The surface this antibody Fv covers on the chromosomal replication initiator DnaA from Sphingopyxis is a patch of helices and loops, where charged side chains lie among leucines.

Target sequence: MTASPLDPRQLARDADAPLAVVRFLFAAAEDDPTLVRLIRGGALDQETVKLRRAIILVSKLHAYASLPQIGRALNRDHSSIQRSLNEAIQMLVEDASFRALCRQIVQTCARFRSAA

Starting Fv: VH: QVQLQESGPGLVKPSETLSLTCTVSGGPMRKRLDLWGWIRQPPGKGLEWIGSISGLLNTYYNPSLKSRVTISVDTSKNQFSLKMNSMTAADTAVYYCARLGYYEDESLGGARYYFFDYWGQGTLVTVSS VL: QSALTQPPSVSGAPGQRVAISCTGSSADIGAGYIVHWYQQLPRTAPKLLIYGASNRPSGVPDRFSGSQSGTSASLVITGLQPEDEADYFCQSSDPRSNINVFGTGTKVTVL

The predicted pose of the binder on its target:
Amino acid sequence: MTASPLDPRQLARDADAPLAVVRFLFAAAEDDPTLVRLIRGGALDQETVKLRRAIILVSKLHAYASLPQIGRALNRDHSSIQRSLNEAIQMLVEDASFRALCRQIVQTCARFRSAA
Amino acid sequence: QVQLQESGPGLVKPSETLSLTCTVSGGPMRKRLDLWGWIRQPPGKGLEWIGSISGLLNTYYNPSLKSRVTISVDTSKNQFSLKMNSMTAADTAVYYCARLGYYEDESLGGARYYFFDYWGQGTLVTVSS
Amino acid sequence: QSALTQPPSVSGAPGQRVAISCTGSSADIGAGYIVHWYQQLPRTAPKLLIYGASNRPSGVPDRFSGSQSGTSASLVITGLQPEDEADYFCQSSDPRSNINVFGTGTKVTVL
Repeated sequence: MTASPLDPRQLARDADAPLAVVRFLFAAAEDDPTLVRLIRGGALDQETVKLRRAIILVSKLHAYASLPQIGRALNRDHSSIQRSLNEAIQMLVEDASFRALCRQIVQTCARFRSAA
Repeated sequence: QVQLQESGPGLVKPSETLSLTCTVSGGPMRKRLDLWGWIRQPPGKGLEWIGSISGLLNTYYNPSLKSRVTISVDTSKNQFSLKMNSMTAADTAVYYCARLGYYEDESLGGARYYFFDYWGQGTLVTVSS
Repeated sequence: QSALTQPPSVSGAPGQRVAISCTGSSADIGAGYIVHWYQQLPRTAPKLLIYGASNRPSGVPDRFSGSQSGTSASLVITGLQPEDEADYFCQSSDPRSNINVFGTGTKVTVL
């Protein structure tokens, strides 16, 4: 069931979340609606967790979003976002592929003239 | 319909490193949830999973082999590779590459149970002097 | 450990029913780990036969069926055909660690 929306603006409105954070989410998901659902859901596999951490980190560093704003974009409470942010900071130091993923997400959104 | 093809030497000397490459065609390798794996089968024996790698470069290894196995991916060439150090006669086997698909358990927020949905034809690797 | 045990062989005449067990433990199948099945014809690569305990991929005849309960899974072949003579393997994975385990394998002989 492909959904309906491959539209970041619709999700940002529906979730009451910053469009910039939702655009990072869609960039991390490569516009795949299944992956958007898994990232916003409860999936605990290492791939989905790595993507969530990247979205949280770039949203703090590049969109200056609050923990509650990121939480609404990812369908998570702000304490879960804080824990994931701490883990993402550590992963940024330790994992070259995670650093590259974060850069790719930011670069993808710069191409779309991310305004917020 | 993804197709996979193993390539590499069929003969390896004891103590040397096996290096195999799997070339993927007929479909994209670029999906971040896709996993790519290596399995081996000694002649007349069962299947043994060696390891897997995701498009996000997370690696998963059989604990019994982990110390001597490295799996890598090159998405620009649509390839992934196996290196296995310190080969012995016990490592003589047919080596398969495979794509992993998954079955999703909706009750647990999308818990995924991986299976091997496309297999290469296999390549025999003999370890002999 | 988490090895999955299968009978080494089963046999049947054409048209008969055979069943292959895949026995695990309370730490794998008994904990809800889902079992998949593969058919390996002589001198060929394995082929996915059943996934998600009971689902058949396109092209697999409905005479193949799978189920699981408790600490074991079962593959049933009804209407046994000569071309069903092959090795059959079960497999499970740990959904957290993504470690994969194959069964010991069963040779099906058609008499």

All structures and outcomes here come from computer prediction, with no assay behind them. Numbering runs sequentially along each chain, without an antibody scheme. Binder residues are marked VH or VL, and unmarked residues belong to the target. Each design is built from, and compared with, the incumbent, the best design so far.

Q: What do VH p.Arg32Trp and VH p.Leu56Phe mean for target engagement?

A: Far weaker engagement is predicted. In CDR-H1, VH Arg32 forms a salt bridge with Glu30 and hydrogen bonds with Gln104 and the Ala28 backbone. In CDR-H2, VH Leu56 rests against Glu47 and Leu51. The variant cannot be placed reliably, so lost polar bonds and added bulk are only possible causes.

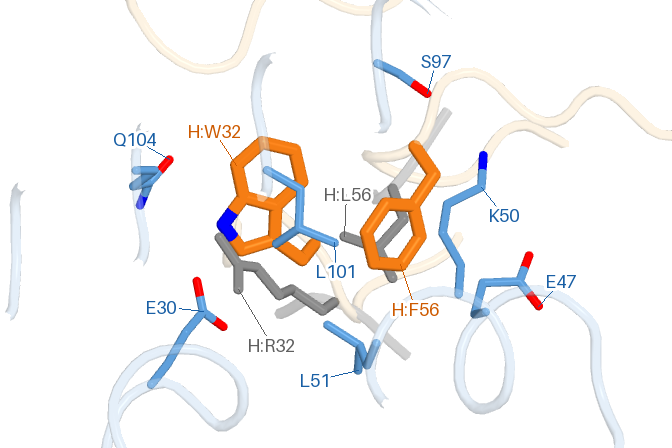
VH p.Arg32Trp and VH p.Leu56Phe (old side chains gray, new orange) are shown with target Glu30, Glu47, Leu51 and Gln104 (blue). Throughout, dashed lines are the polar contacts of just the one model drawn; the text goes by what most predictions agree on, which may be fewer bonds.

Q: Would VH p.Leu33Arg with VL p.Arg96Ile tighten or loosen the grip?

A: Tighten it greatly, by prediction, and this becomes the incumbent. VH Leu33 lies against Leu35 and Glu47, whereas arginine forms a salt bridge with Asp32. In CDR-L3, VL Arg96 has no lasting partner, while isoleucine grazes Leu44, Asp45 and Gln46. Packing also grows around Glu47 and Lys50. Both the charge pair and the hydrophobic touch may help.

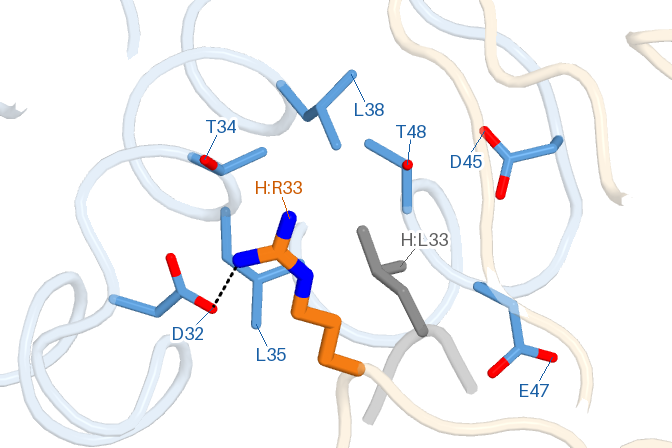
VH p.Leu33Arg is shown with target Asp32, Leu35 and Glu47.

Q: Would VH p.Glu106Gln with VL p.Ile34Thr strengthen the binder's hold?

A: Yes, modelled binding strengthens, and both are kept. In CDR-H3, VH Glu106 pairs with Arg37, which glutamine only brushes. VL position 34, in CDR-L1, makes no stable contact either way. The contacts do not explain this gain.

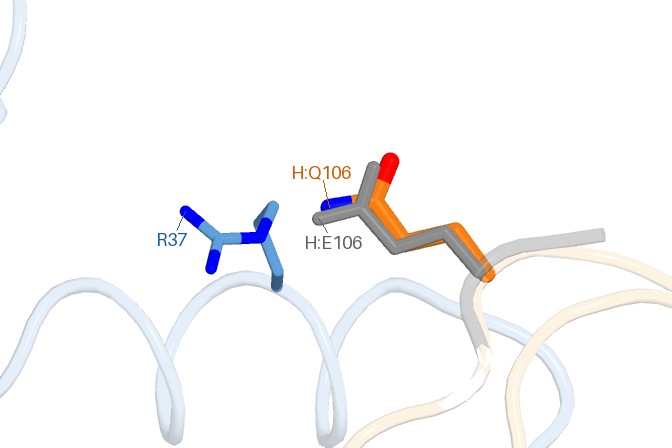
VH p.Glu106Gln is shown with target Arg37.

Q: Does VH p.Arg32Ser with VL p.Ile96Arg raise binding?

A: It doesn't; predicted binding is about flat, and the incumbent stays. Serine gives up the Glu30 salt bridge and the bonds to Ala27 and Gln104, but still bonds to Ala28 and reaches Glu30 through its own backbone. VL Arg96 leans on Leu44 as isoleucine does. A new hydrogen bond from VH Tyr102 to Asp32 may help offset the losses.

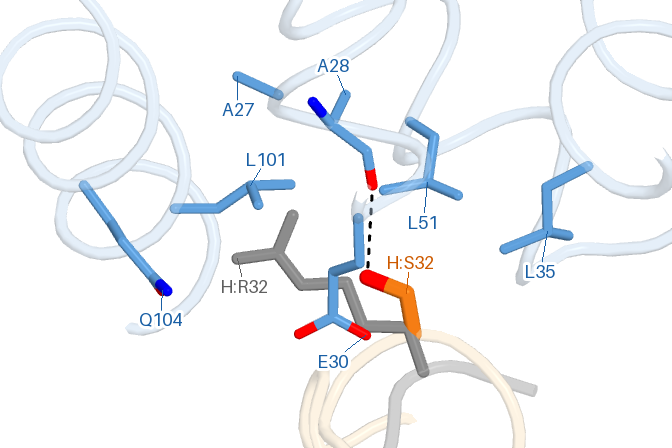
VH p.Arg32Ser is shown with target Ala27, Ala28, Glu30 and Gln104.

Q: What would you predict for engagement after VH p.Arg32Ser with VL p.Pro95Lys?

A: It is expected to be much weaker. VL Pro95 skims Leu44 and Asp45 in the incumbent, but the variant has no trustworthy placement. Since the previous design tolerates the same serine, suspicion falls on replacing the proline, which may shape CDR-L3, though nothing isolates it.

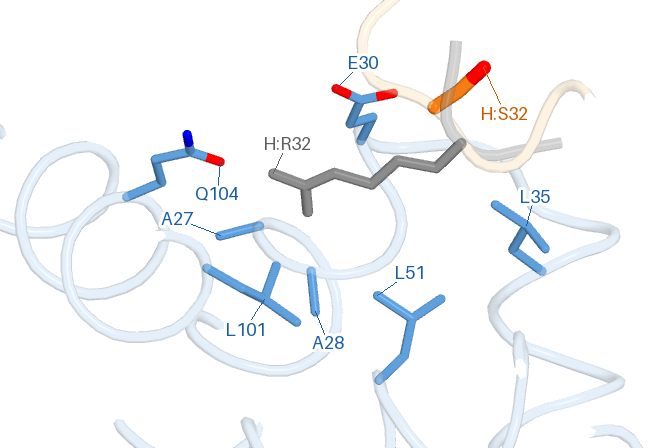
VH p.Arg32Ser is overlaid on the incumbent's pose, with target Ala28, Glu30 and Gln104.

Q: Would VH p.Gly110Pro with VH p.Arg112Lys make the grip tighter or looser?

A: Far looser, as modelled. In CDR-H3, VH Gly110 bonds backbone to backbone with Ala43. Proline, which has no amide hydrogen, instead sits against Gly41 and Gly42, and the bond from VH Gly109 to Gly42 also disappears. Lysine preserves the salt bridge VH Arg112 makes with Asp45 but loses its hydrogen bond to Thr48. Either substitution could be costly.

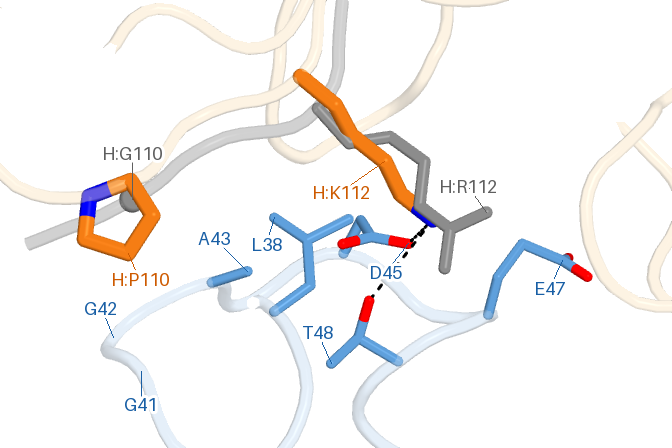
VH p.Gly110Pro and VH p.Arg112Lys are shown with target Gly42, Ala43, Asp45 and Thr48.

Q: Would VH p.Arg32Pro with VH p.Leu35Thr strengthen the grip?

A: No, the computed grip weakens sharply. Proline cannot reproduce the arginine's bonds around Glu30, and threonine offers less surface than VH Leu35, which lies against Glu47. Both may disturb CDR-H1, but no dependable complex emerges to show how.

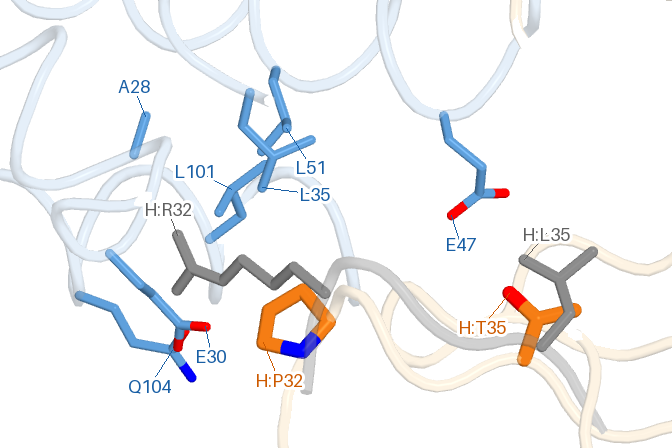
VH p.Arg32Pro and VH p.Leu35Thr are overlaid on the incumbent's pose, with target Glu30, Glu47 and Gln104.

Q: Can you say whether VH p.Gly109Glu with VL p.Ile96Pro raises binding?

A: It doesn't; it lowers predicted binding. The backbone bond from VH Gly109 to Gly42 gives way to a faint touch on Gly42 and Ala43, and VL position 96 loses Leu44. Glycine may permit a closer approach than glutamate, while proline may lack isoleucine's reach.

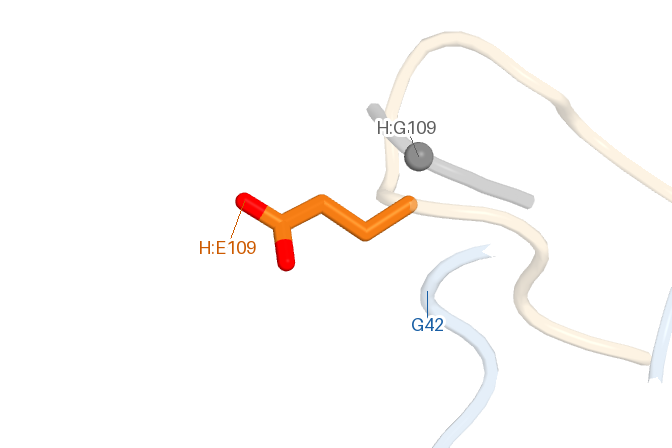
VH p.Gly109Glu is shown with target Gly42.

Q: How would engagement respond to VH p.Leu56Phe with VH p.Arg112Ile?

A: It is predicted to fall steeply. Phenylalanine keeps leucine's packing against Lys50, Leu51 and Leu101 but loses the backbone bond to Lys50. Isoleucine still meets Leu38 and Asp45, without arginine's salt bridge or Thr48 bond. Packing elsewhere thins at Thr34 and Glu47. Nonpolar contact seems a poor replacement for the lost bonds.

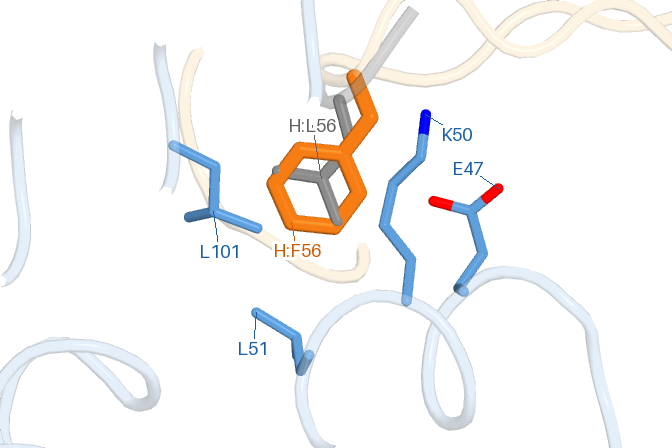
VH p.Leu56Phe is shown with target Glu47, Lys50, Leu51 and Leu101.

Q: Would VL p.Pro95Val with VL p.Ile96Trp tighten or loosen the hold?

A: Loosen it greatly, the prediction says. The old pair touches Leu44 and, lightly, Asp45, while neither new residue keeps a contact. VH contacts with Ser97 and Thr34 also go. Larger hydrophobic side chains may reshape CDR-L3 and shift the Fv.

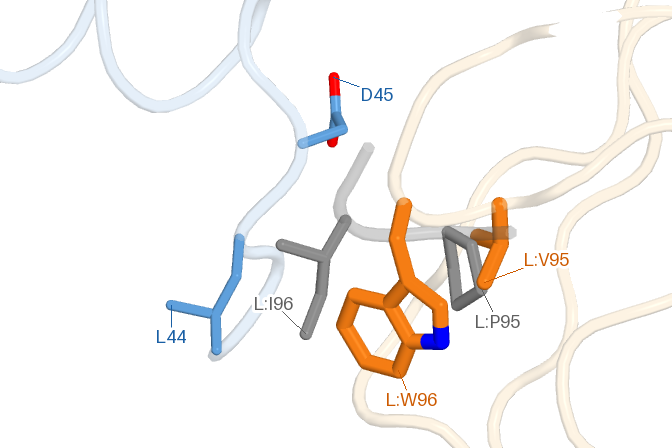
VL p.Pro95Val and VL p.Ile96Trp are shown with target Leu44 and Asp45.

Q: Would VH p.Tyr102Ile with VL p.Ile29Met strengthen binding?

A: No, modelled binding stays roughly where it is, and neither is kept. In CDR-H3, VH Tyr102 rests on Thr34 and Leu38, whereas isoleucine just grazes Thr34 and Leu35. VL position 29 has no lasting contact either way, and VH Arg112 gains packing against Glu47. The aromatic ring appears dispensable.

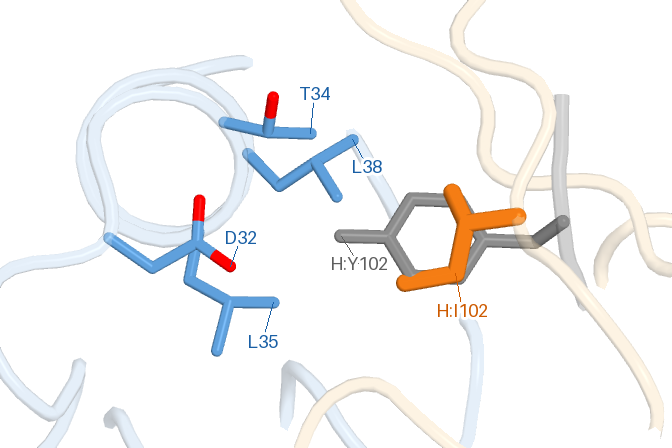
VH p.Tyr102Ile is shown with target Thr34, Leu35 and Leu38.

Q: Does VH p.Tyr102Ile with VH p.Glu104Pro raise binding?

A: It does, by prediction, and this becomes the incumbent. Isoleucine again makes only light contact. VH Glu104 lies on Thr34 and Leu38 and forms a salt bridge with Arg37; proline nestles against all three. VH Arg33 also gains Thr34. Given the previous design, proline is the likelier contributor, perhaps by stiffening CDR-H3, though the two may cooperate.

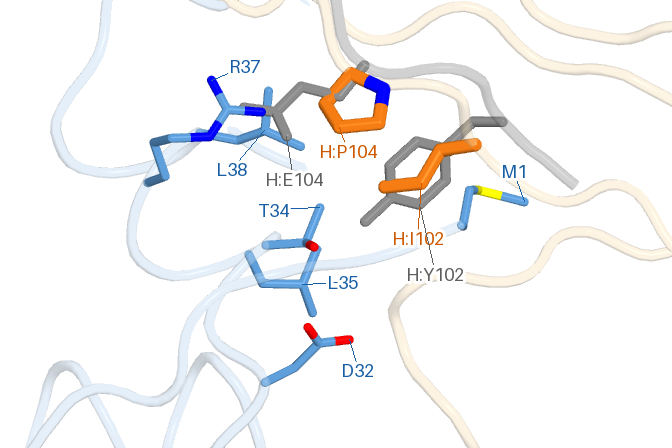
VH p.Tyr102Ile and VH p.Glu104Pro are shown with target Thr34, Arg37 and Leu38.

Q: What follows for engagement from VH p.Arg32Lys with VH p.Leu108Phe?

A: Much weaker engagement is expected. Lysine retains the Glu30 salt bridge and meets Leu51, but drops arginine's bonds to Ala27, Ala28 and Gln104. VH position 108 has no stable partner before or after. Serine loses some of those bonds harmlessly in one design, so an indirect effect of phenylalanine on CDR-H3 is also possible.

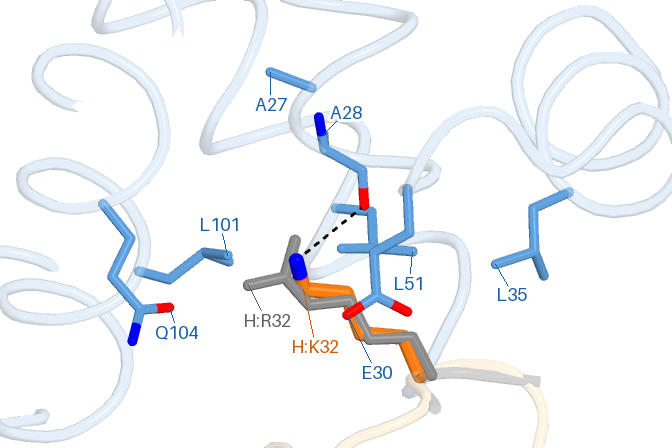
VH p.Arg32Lys is shown with target Ala27, Ala28, Glu30 and Gln104.

Q: Would the grip tighten or loosen with VH p.Pro104Glu and VH p.Arg112Glu?

A: The computed grip loosens severely. VH Glu104 regains the Arg37 salt bridge but lacks proline's contact with Thr34. VH Glu112 puts a negative charge beside Asp45, likely turning attraction into repulsion. The bridge from VH Arg33 to Asp32 is lost too.

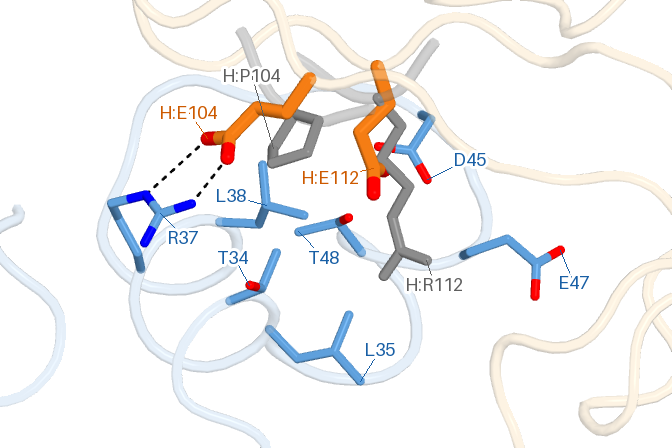
VH p.Pro104Glu and VH p.Arg112Glu are shown with target Thr34, Arg37, Leu38 and Asp45.

Q: Would VH p.Gly110Asp with VH p.Arg112His strengthen the grip?

A: No, it weakens the predicted grip. Aspartate trades glycine's Ala43 bond for one to the Gly42 backbone. Histidine touches Leu38 and Asp45 without the salt bridge or Thr48 bond, plausibly because it is shorter and mostly neutral. VH Pro104 also loses Leu38. The two substitutions cannot be judged separately.

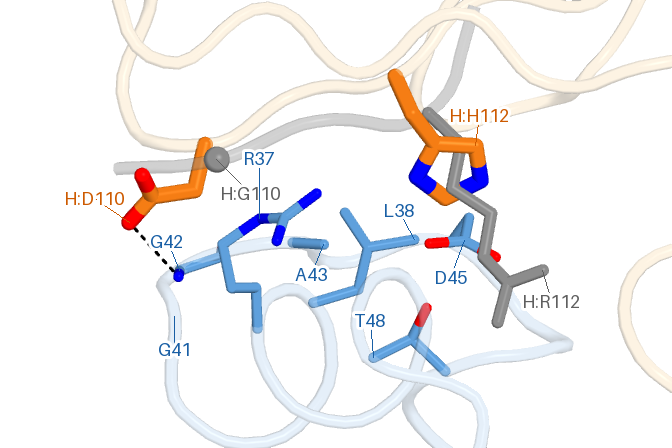
VH p.Gly110Asp and VH p.Arg112His are shown with target Gly42, Ala43, Asp45 and Thr48.

The best design carries p.Leu33Arg, p.Tyr102Ile, p.Glu104Pro and p.Glu106Gln in VH, with p.Ile34Thr and p.Arg96Ile in VL. It is predicted to bind far better than the start, through a confidently modelled interface.

Final Fv: VH: QVQLQESGPGLVKPSETLSLTCTVSGGPMRKRRDLWGWIRQPPGKGLEWIGSISGLLNTYYNPSLKSRVTISVDTSKNQFSLKMNSMTAADTAVYYCARLGIYPDQSLGGARYYFFDYWGQGTLVTVSS VL: QSALTQPPSVSGAPGQRVAISCTGSSADIGAGYTVHWYQQLPRTAPKLLIYGASNRPSGVPDRFSGSQSGTSASLVITGLQPEDEADYFCQSSDPISNINVFGTGTKVTVL

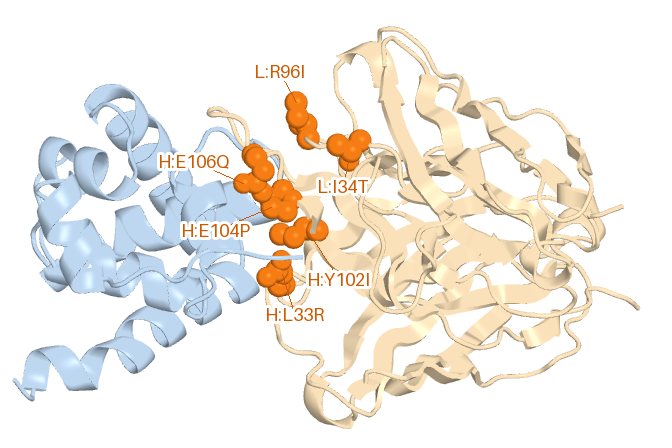
The final complex shows the target in pale blue and the binder in pale orange, with side chains that differ from the start as orange spheres.

The predictions favor arginines facing this target's acids: VH Arg32 at Glu30, VH Arg33 at Asp32, and VH Arg112 at Asp45. Every design replacing VH Arg112 fares worse, though always alongside another substitution, while VH position 32 accepts serine in one pairing. VH Ser54, Asn58 and Tyr60 supply hydrogen bonds to Glu47, but go untested.

They also favor moderately sized nonpolar residues against the target's leucines: VH Leu56 at Leu51 and Leu101, VH Pro104 at Leu38, and VL Ile96 at Leu44, where arginine can also fit. Glycines at VH positions 109 and 110 appear to suit backbone pairing with Gly42 and Ala43, whereas salt bridges to Arg37 seem unnecessary. The predictions argue against replacing those glycines or VL Pro95, placing an acid beside Asp45, or assuming that aromatic bulk will improve the fit.